# Designing a minibinder for a bacterial YdhG-like protein

The target is a bacterial YdhG-like domain-containing protein. Its site combines a largely nonpolar helical surface with neighbouring loops and the C-terminal tail.

Target sequence: MTPFTSKDVAAKFDTYPLQVRRKMLALRELVFRTARQTPGVGEIQETLKWGEPAYVTPNKAGSTVRMDWKAKAPGRYAMYFHCQTDLVETFRRLFPADFRFEGNRALVFDLEQELKSDALAFCIAASLTYHLQKRQAAPGGQGSVRPA

The starting binder has 90 residues and meets this site mainly through its strands.

Starting sequence: MIKKELREELRKKGKKPKYFIVMLPPQYKKLKKKIEDALLKAMIKKVKENLTKKELKKELEKVAKKFGIIVAFGVLSKAGNVGFFVFPKN

Here is the predicted structure of the unmutated complex.
């Protein structure tokens, strides 16, 4: 397990019920693993944003990924992407059956279901390289969804 | 031709693919079609032969070696859509 470097984030994870905490830790590990496997991302800064664990690219390669569980919807947890990006729109087109989506900002997971780790890693990588891909793709439209 | 073949093979498996995405750095612009075709050919093999995740990774490593690239992620969605992330080798 990747050690916590922020006491505030560690404390936030300790607030989750045990089953939820296990799922949230699995999401967390997938973020760090994906970052290591994705060239150009570099080190990840783990922090809280609006009380939610947040994963920031200090080198400005990407858009912040956040995650949380809300007691109002106890059977579900989520990963959040910046709503001003086209990320969730793209993920909805690519993975219409792999995830549940909320608005233009969230992938939502059921506690009772297995994560689609490969598909989710793709989504995380897209966010963590969002600005890098936009700079590289601007003339050619790289990173856009294309019909099969 | 490669995209048409992949779509047909996926439709045989009951899928309805709409999107095949290959994320390429701009330095590969002149090789884009060749790299995309090679990656999609590997996915055709995966679909036709029911390759495991490990076997697909071996096929993608052949493409990576041929073009001097890193294929960081290759996914086949539940709906039959395909995505790849490609990066320069360092």

All structures and outcomes here are predictions drawn from a computed interface, not measurements. Each mutant is made from the working design, the best so far, and compared with it. Residues belong to the binder unless marked as the target's.

## The strands and adjoining loops

Q: I70 grazes target P39, while F87 rests against target T38 and P39. Is predicted binding weaker or stronger with I70->K and F87->G?

A: Much stronger, and both substitutions enter the working design. K70 lies against target P39 and hydrogen-bonds to the target's Q37 backbone. G87 makes little contact, while F85 gains target T38 and T129. The new bond, the removal of a bulky ring, or both may help.

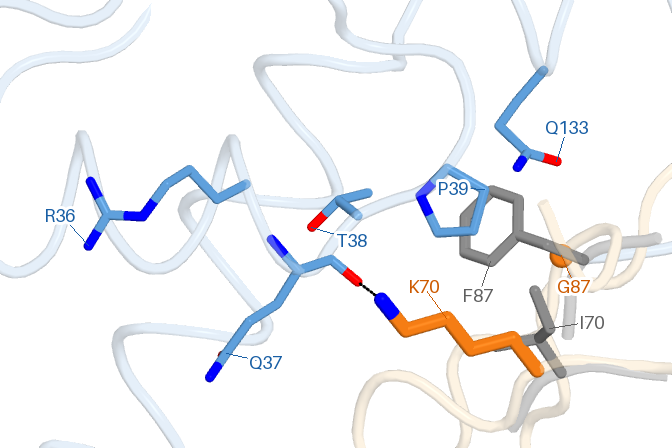
F87->G and I70->K are shown near target Q37, T38 and P39, with old side chains gray, new ones orange and target residues blue. Here and below, any dashes link polar atoms that lie close in one sampled model; a bond that most other predictions lack is treated as absent in the text.

Q: K78 touches target A97 and bonds through its backbone to target D98; F84 only brushes target F122. Does the mutant with K78->I and F84->L gain or lose predicted affinity?

A: It loses a great deal and is dropped. No reliable pose emerges, so contacts cannot explain why. Branched isoleucine may strain the loop, or F84 may support the fold.

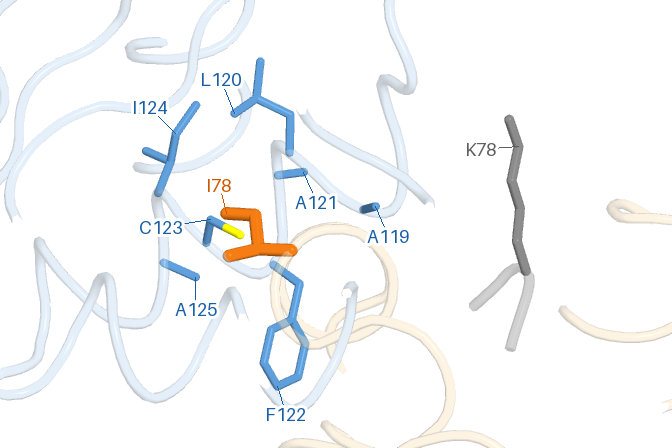
K78->I is overlaid on the earlier pose, with target A119 through A125.

Q: K18 shares a backbone hydrogen bond with target A148, and I21 nestles against target L94, S144 and V145. With K18->L and I21->M, would the modelled binder hold on more firmly?

A: No, far less firmly, so the working design stays. The mutant's placement is uncertain. Flexible methionine might brace the strand less well than isoleucine, though either substitution could be responsible.

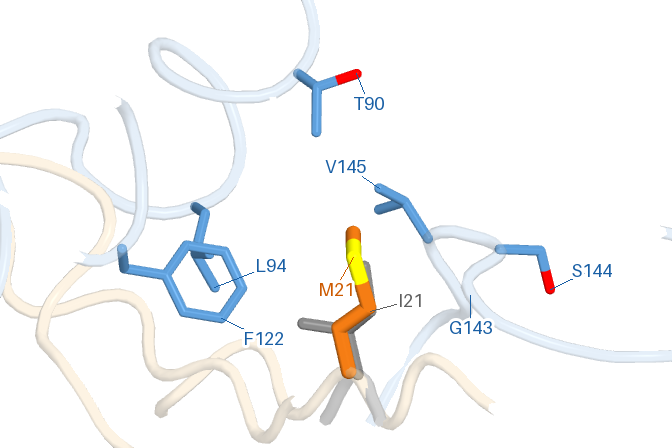
I21->M is superimposed on the earlier pose beside target L94, S144 and V145.

Q: F20 contacts target A148, and N81 hydrogen-bonds to the backbone of target R93 and L94. How does F20->H with N81->L compare with the working design in predicted affinity?

A: It falls far short and is discarded, with no dependable pose. Leucine cannot make asparagine's side-chain hydrogen bonds, a plausible cost that is not separated from the effect of H20.

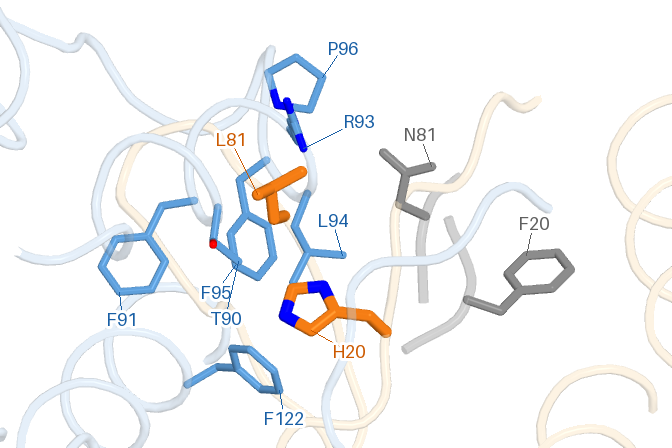
F20->H and N81->L are placed on the earlier pose with target R93, L94 and F95.

Q: F20 meets target A148, while F73 covers target T34, A121 and A125. Weaker or stronger in the model: the binder with F20->I and F73->W?

A: Much weaker, and neither is kept. The binding arrangement is unresolved. Tryptophan may be too large against these helices, or position 20 may need its phenylalanine.

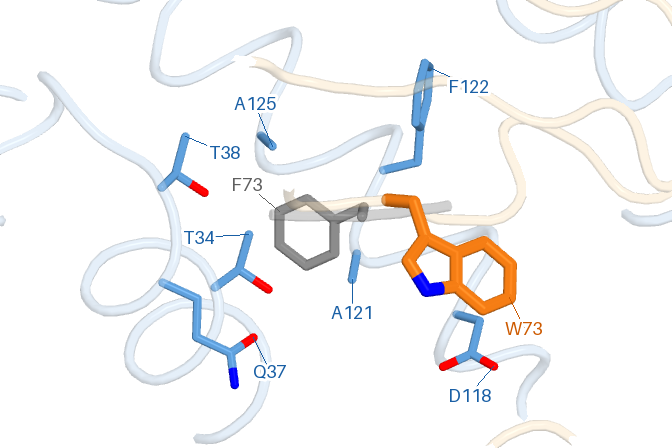
F73->W is overlaid on the earlier pose among target T34, A121 and A125.

Q: L24 skims target Q133 and G143, and V75 sits against target F95, D118 and F122. Do L24->Y and V75->R raise or lower expected affinity?

A: They lower it sharply and are dropped. No trustworthy pose results. Arginine could in principle pair with target D118, but burying its long, charged side chain beside aromatic rings may cost more.

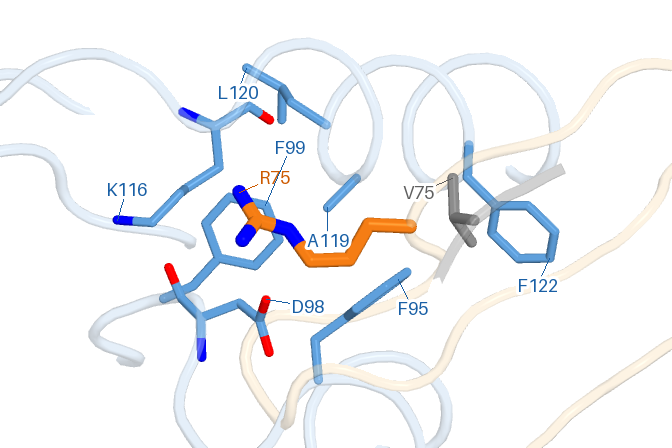
V75->R is superimposed on the earlier pose near target F95, K116 and F122.

## The loops and charged rim

Q: A79 leans on target P96, and G87 scarcely reaches target P39. Would A79->E with G87->S give a firmer predicted hold?

A: No, a looser one, so the working design stands. E79 touches target P96 and A97, and S87 meets target P39, but K53 loses its salt bridge to target D118. That loss may outweigh the added contact.

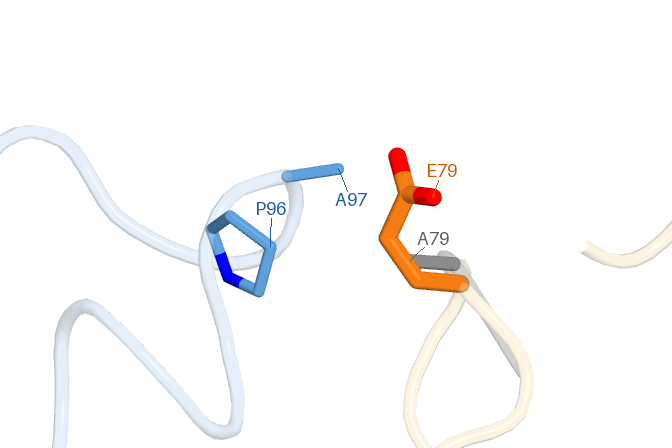
A79->E appears beside target P96 and A97.

Q: K53, on a helix, pairs with target D118, and A79 touches target P96. How does predicted affinity compare after K53->R and A79->E?

A: It falls short, and neither is retained. R53 preserves the salt bridge. E79 hydrogen-bonds to the target's A97 backbone but lies near target D98, suggesting that this acidic neighbourhood disfavors another negative charge.

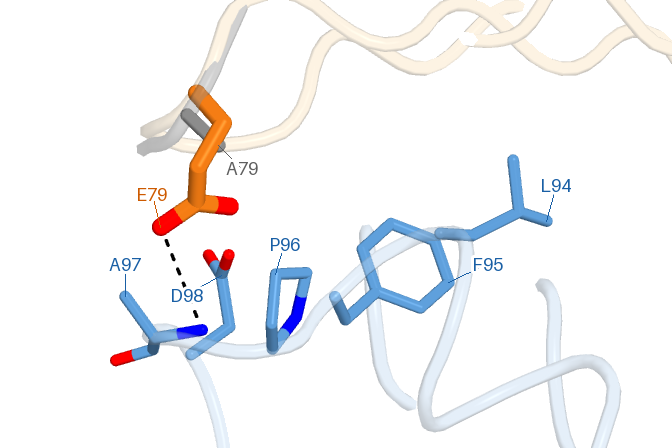
A79->E is shown with target P96, A97 and D98.

Q: K18 bonds backbone to backbone with target A148, and L24 lightly contacts target Q133 and G143. Is computed binding weaker or stronger with K18->Y and L24->S?

A: Far weaker, and the mutant is set aside without a credible pose. The old contacts offer little explanation, since tyrosine could make the same backbone bond.

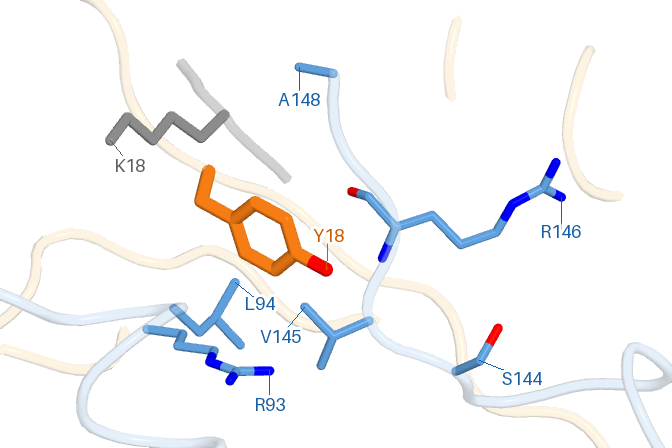
K18->Y is placed on the earlier pose near target V145, R146 and A148.

## The helical face and its borders

Q: K78 contacts target A97 and D98, close to the similarly charged target K116. F85 lies against target T38, F122, A125 and T129. Does the binder gain or lose predicted affinity with K78->Y and F85->W?

A: It loses heavily, so both are dropped. The complex cannot be placed reliably. Tryptophan may crowd the helical face, or the loop may depend on lysine despite the nearby positive charge.

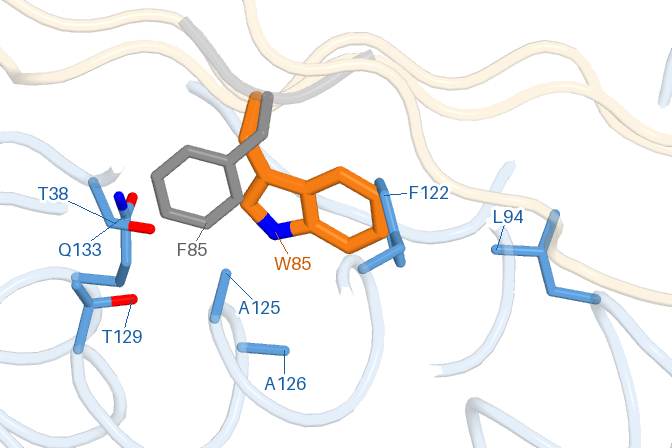
F85->W is overlaid on the earlier pose among target F122, A125 and T129.

Q: L24 brushes target Q133 and G143, while P26 rests on target Q136. Would L24->H and P26->S tighten the modelled grip?

A: No, they loosen it greatly, and the working design stays. No clear pose emerges. Losing proline's rigidity or leucine's nonpolar bulk may unsettle this loop.

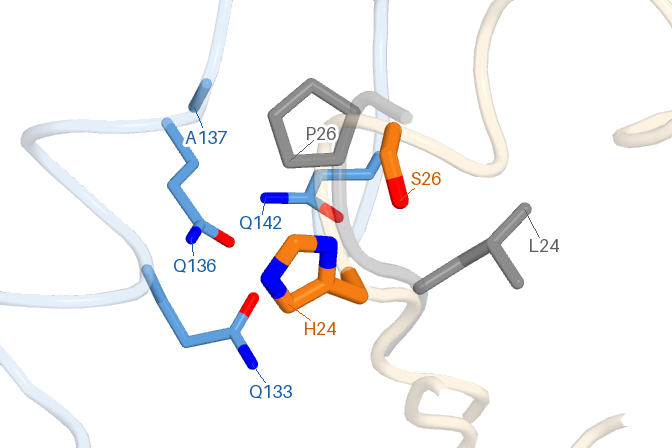
L24->H and P26->S are superimposed on the earlier pose near target Q133 and Q136.

Q: K70 touches target P39 and bonds to the target's Q37 backbone; F85 spans target T38, F122, A125 and T129. How does K70->V with F85->Q compare in expected affinity?

A: It far outperforms the working design and replaces it. V70 keeps the contact with target P39 without the hydrogen bond. Q85 still meets target F122 and A125 and hydrogen-bonds to target T129. A slimmer residue at 85 may fit better, and valine's preference for strands may also contribute.

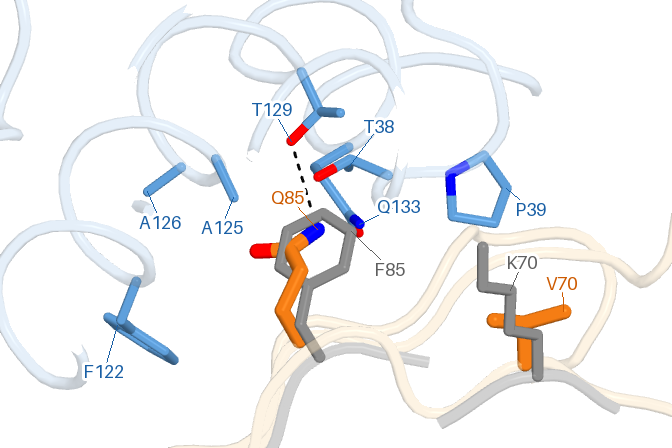
F85->Q and K70->V appear with target P39, F122, A125 and T129.

Q: A79 contacts target P96, while Q85 touches target F122 and A125 and bonds to target T129. Weaker or stronger, by prediction: the binder with A79->S and Q85->L?

A: Stronger, and both carry forward. L85 settles against target F122, A125 and A126, while S79 only skims target P96 through D98. The pose shifts, bringing P25 against target Q133. Leucine plausibly suits this nonpolar patch even without a hydrogen bond, though its effect is not isolated.

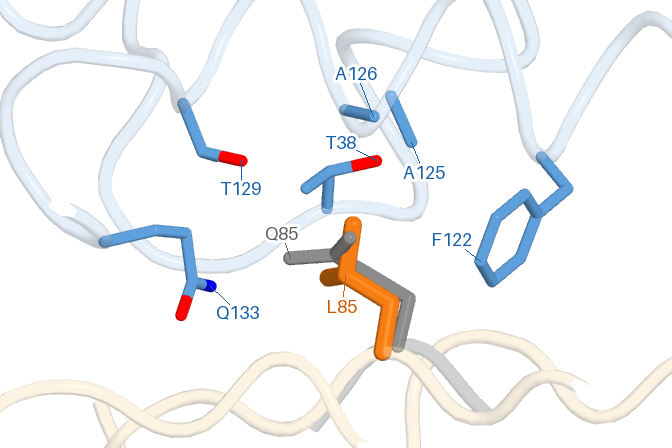
Q85->L is shown among target F122, A125, A126 and T129.

## The rim and the middle strand

Q: M1 grazes target P147 and A148, and S79 lightly meets target P96 through D98. Does the mutant with M1->L and S79->E gain or lose computed affinity?

A: It loses affinity and is not kept. L1 makes no lasting contact, while E79 presses against target P96 and A97. Every mutant carrying E79 fares worse, which implicates glutamate, although it never appears alone.

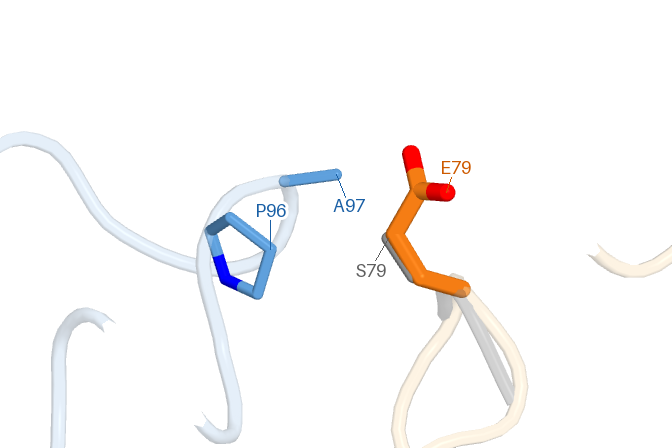
S79->E appears next to target P96 and A97.

Q: K53 forms a salt bridge with target D118, and A72 hardly reaches target Q37, T38 and P39. Would K53->T and A72->M make the predicted hold firmer?

A: No, less firm, so neither stays. M72 reaches target T38 and T129, but the salt bridge disappears. In the shifted pose, V75 leaves target D118 and L85 leaves target F122. Either the lost charge pair or methionine's bulk may displace the binder.

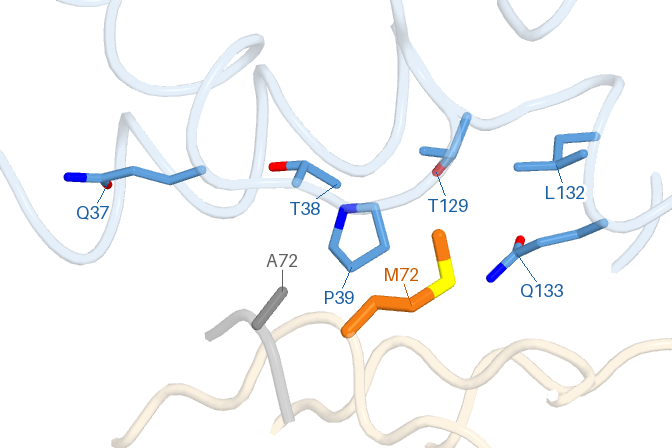
A72->M is shown near target T38, P39 and T129.

Q: V70 touches target P39, and F73 covers target T34, A121 and A125. How does V70->K with F73->I compare in predicted affinity?

A: It closely matches the working design, which is retained. The pose shifts, and K70 regains its bond to the target's Q37 backbone. I73 contacts target A121 and F122. Both substitutions may be tolerated, or their effects may cancel.

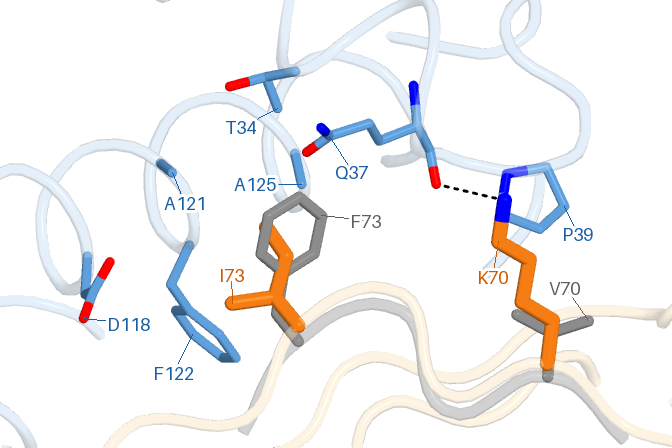
F73->I and V70->K appear with target Q37, P39, A121 and F122.

## The whole interface

The best design overall carries I70->V, A79->S, F85->L and F87->G relative to the start. It is predicted to bind far better, with a confidently modelled interface.

Final sequence: MIKKELREELRKKGKKPKYFIVMLPPQYKKLKKKIEDALLKAMIKKVKENLTKKELKKELEKVAKKFGIVVAFGVLSKSGNVGFLVGPKN

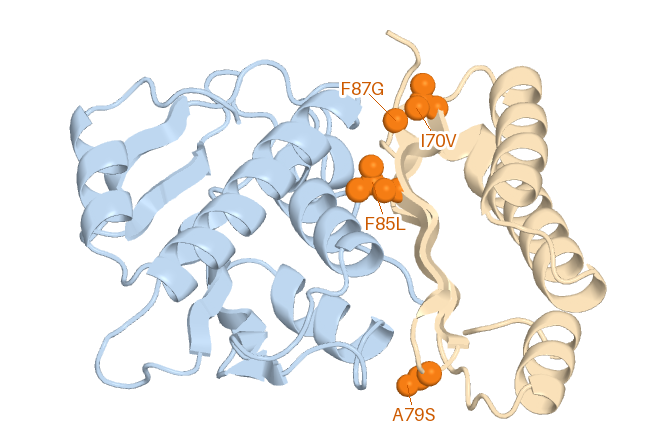
The final complex shows the target in pale blue and the binder in pale orange, with side chains that differ from the start as orange spheres.

The predictions favor nonpolar side chains against the target's helices: F73 on target A121 and A125, V75 on target F95 and F122, and medium-sized L85 on target F122, A125 and A126. Isoleucine may also serve at 73. Near target P39, the favored combination is valine at 70 and glycine at 87.

Around this centre, the favored designs keep I21 against target L94 and V145, polar S77 and N81 bonding to the target's L94 backbone, and positive K53 beside target D118. They also retain K18, F20, L24, P26 and K78, with a small, neutral residue at 79.

Because substitutions come in pairs, individual blame remains an inference. With that limit, the predictions favor avoiding tryptophan at 73 or 85, arginine at 75, leucine at 81 and glutamate at 79.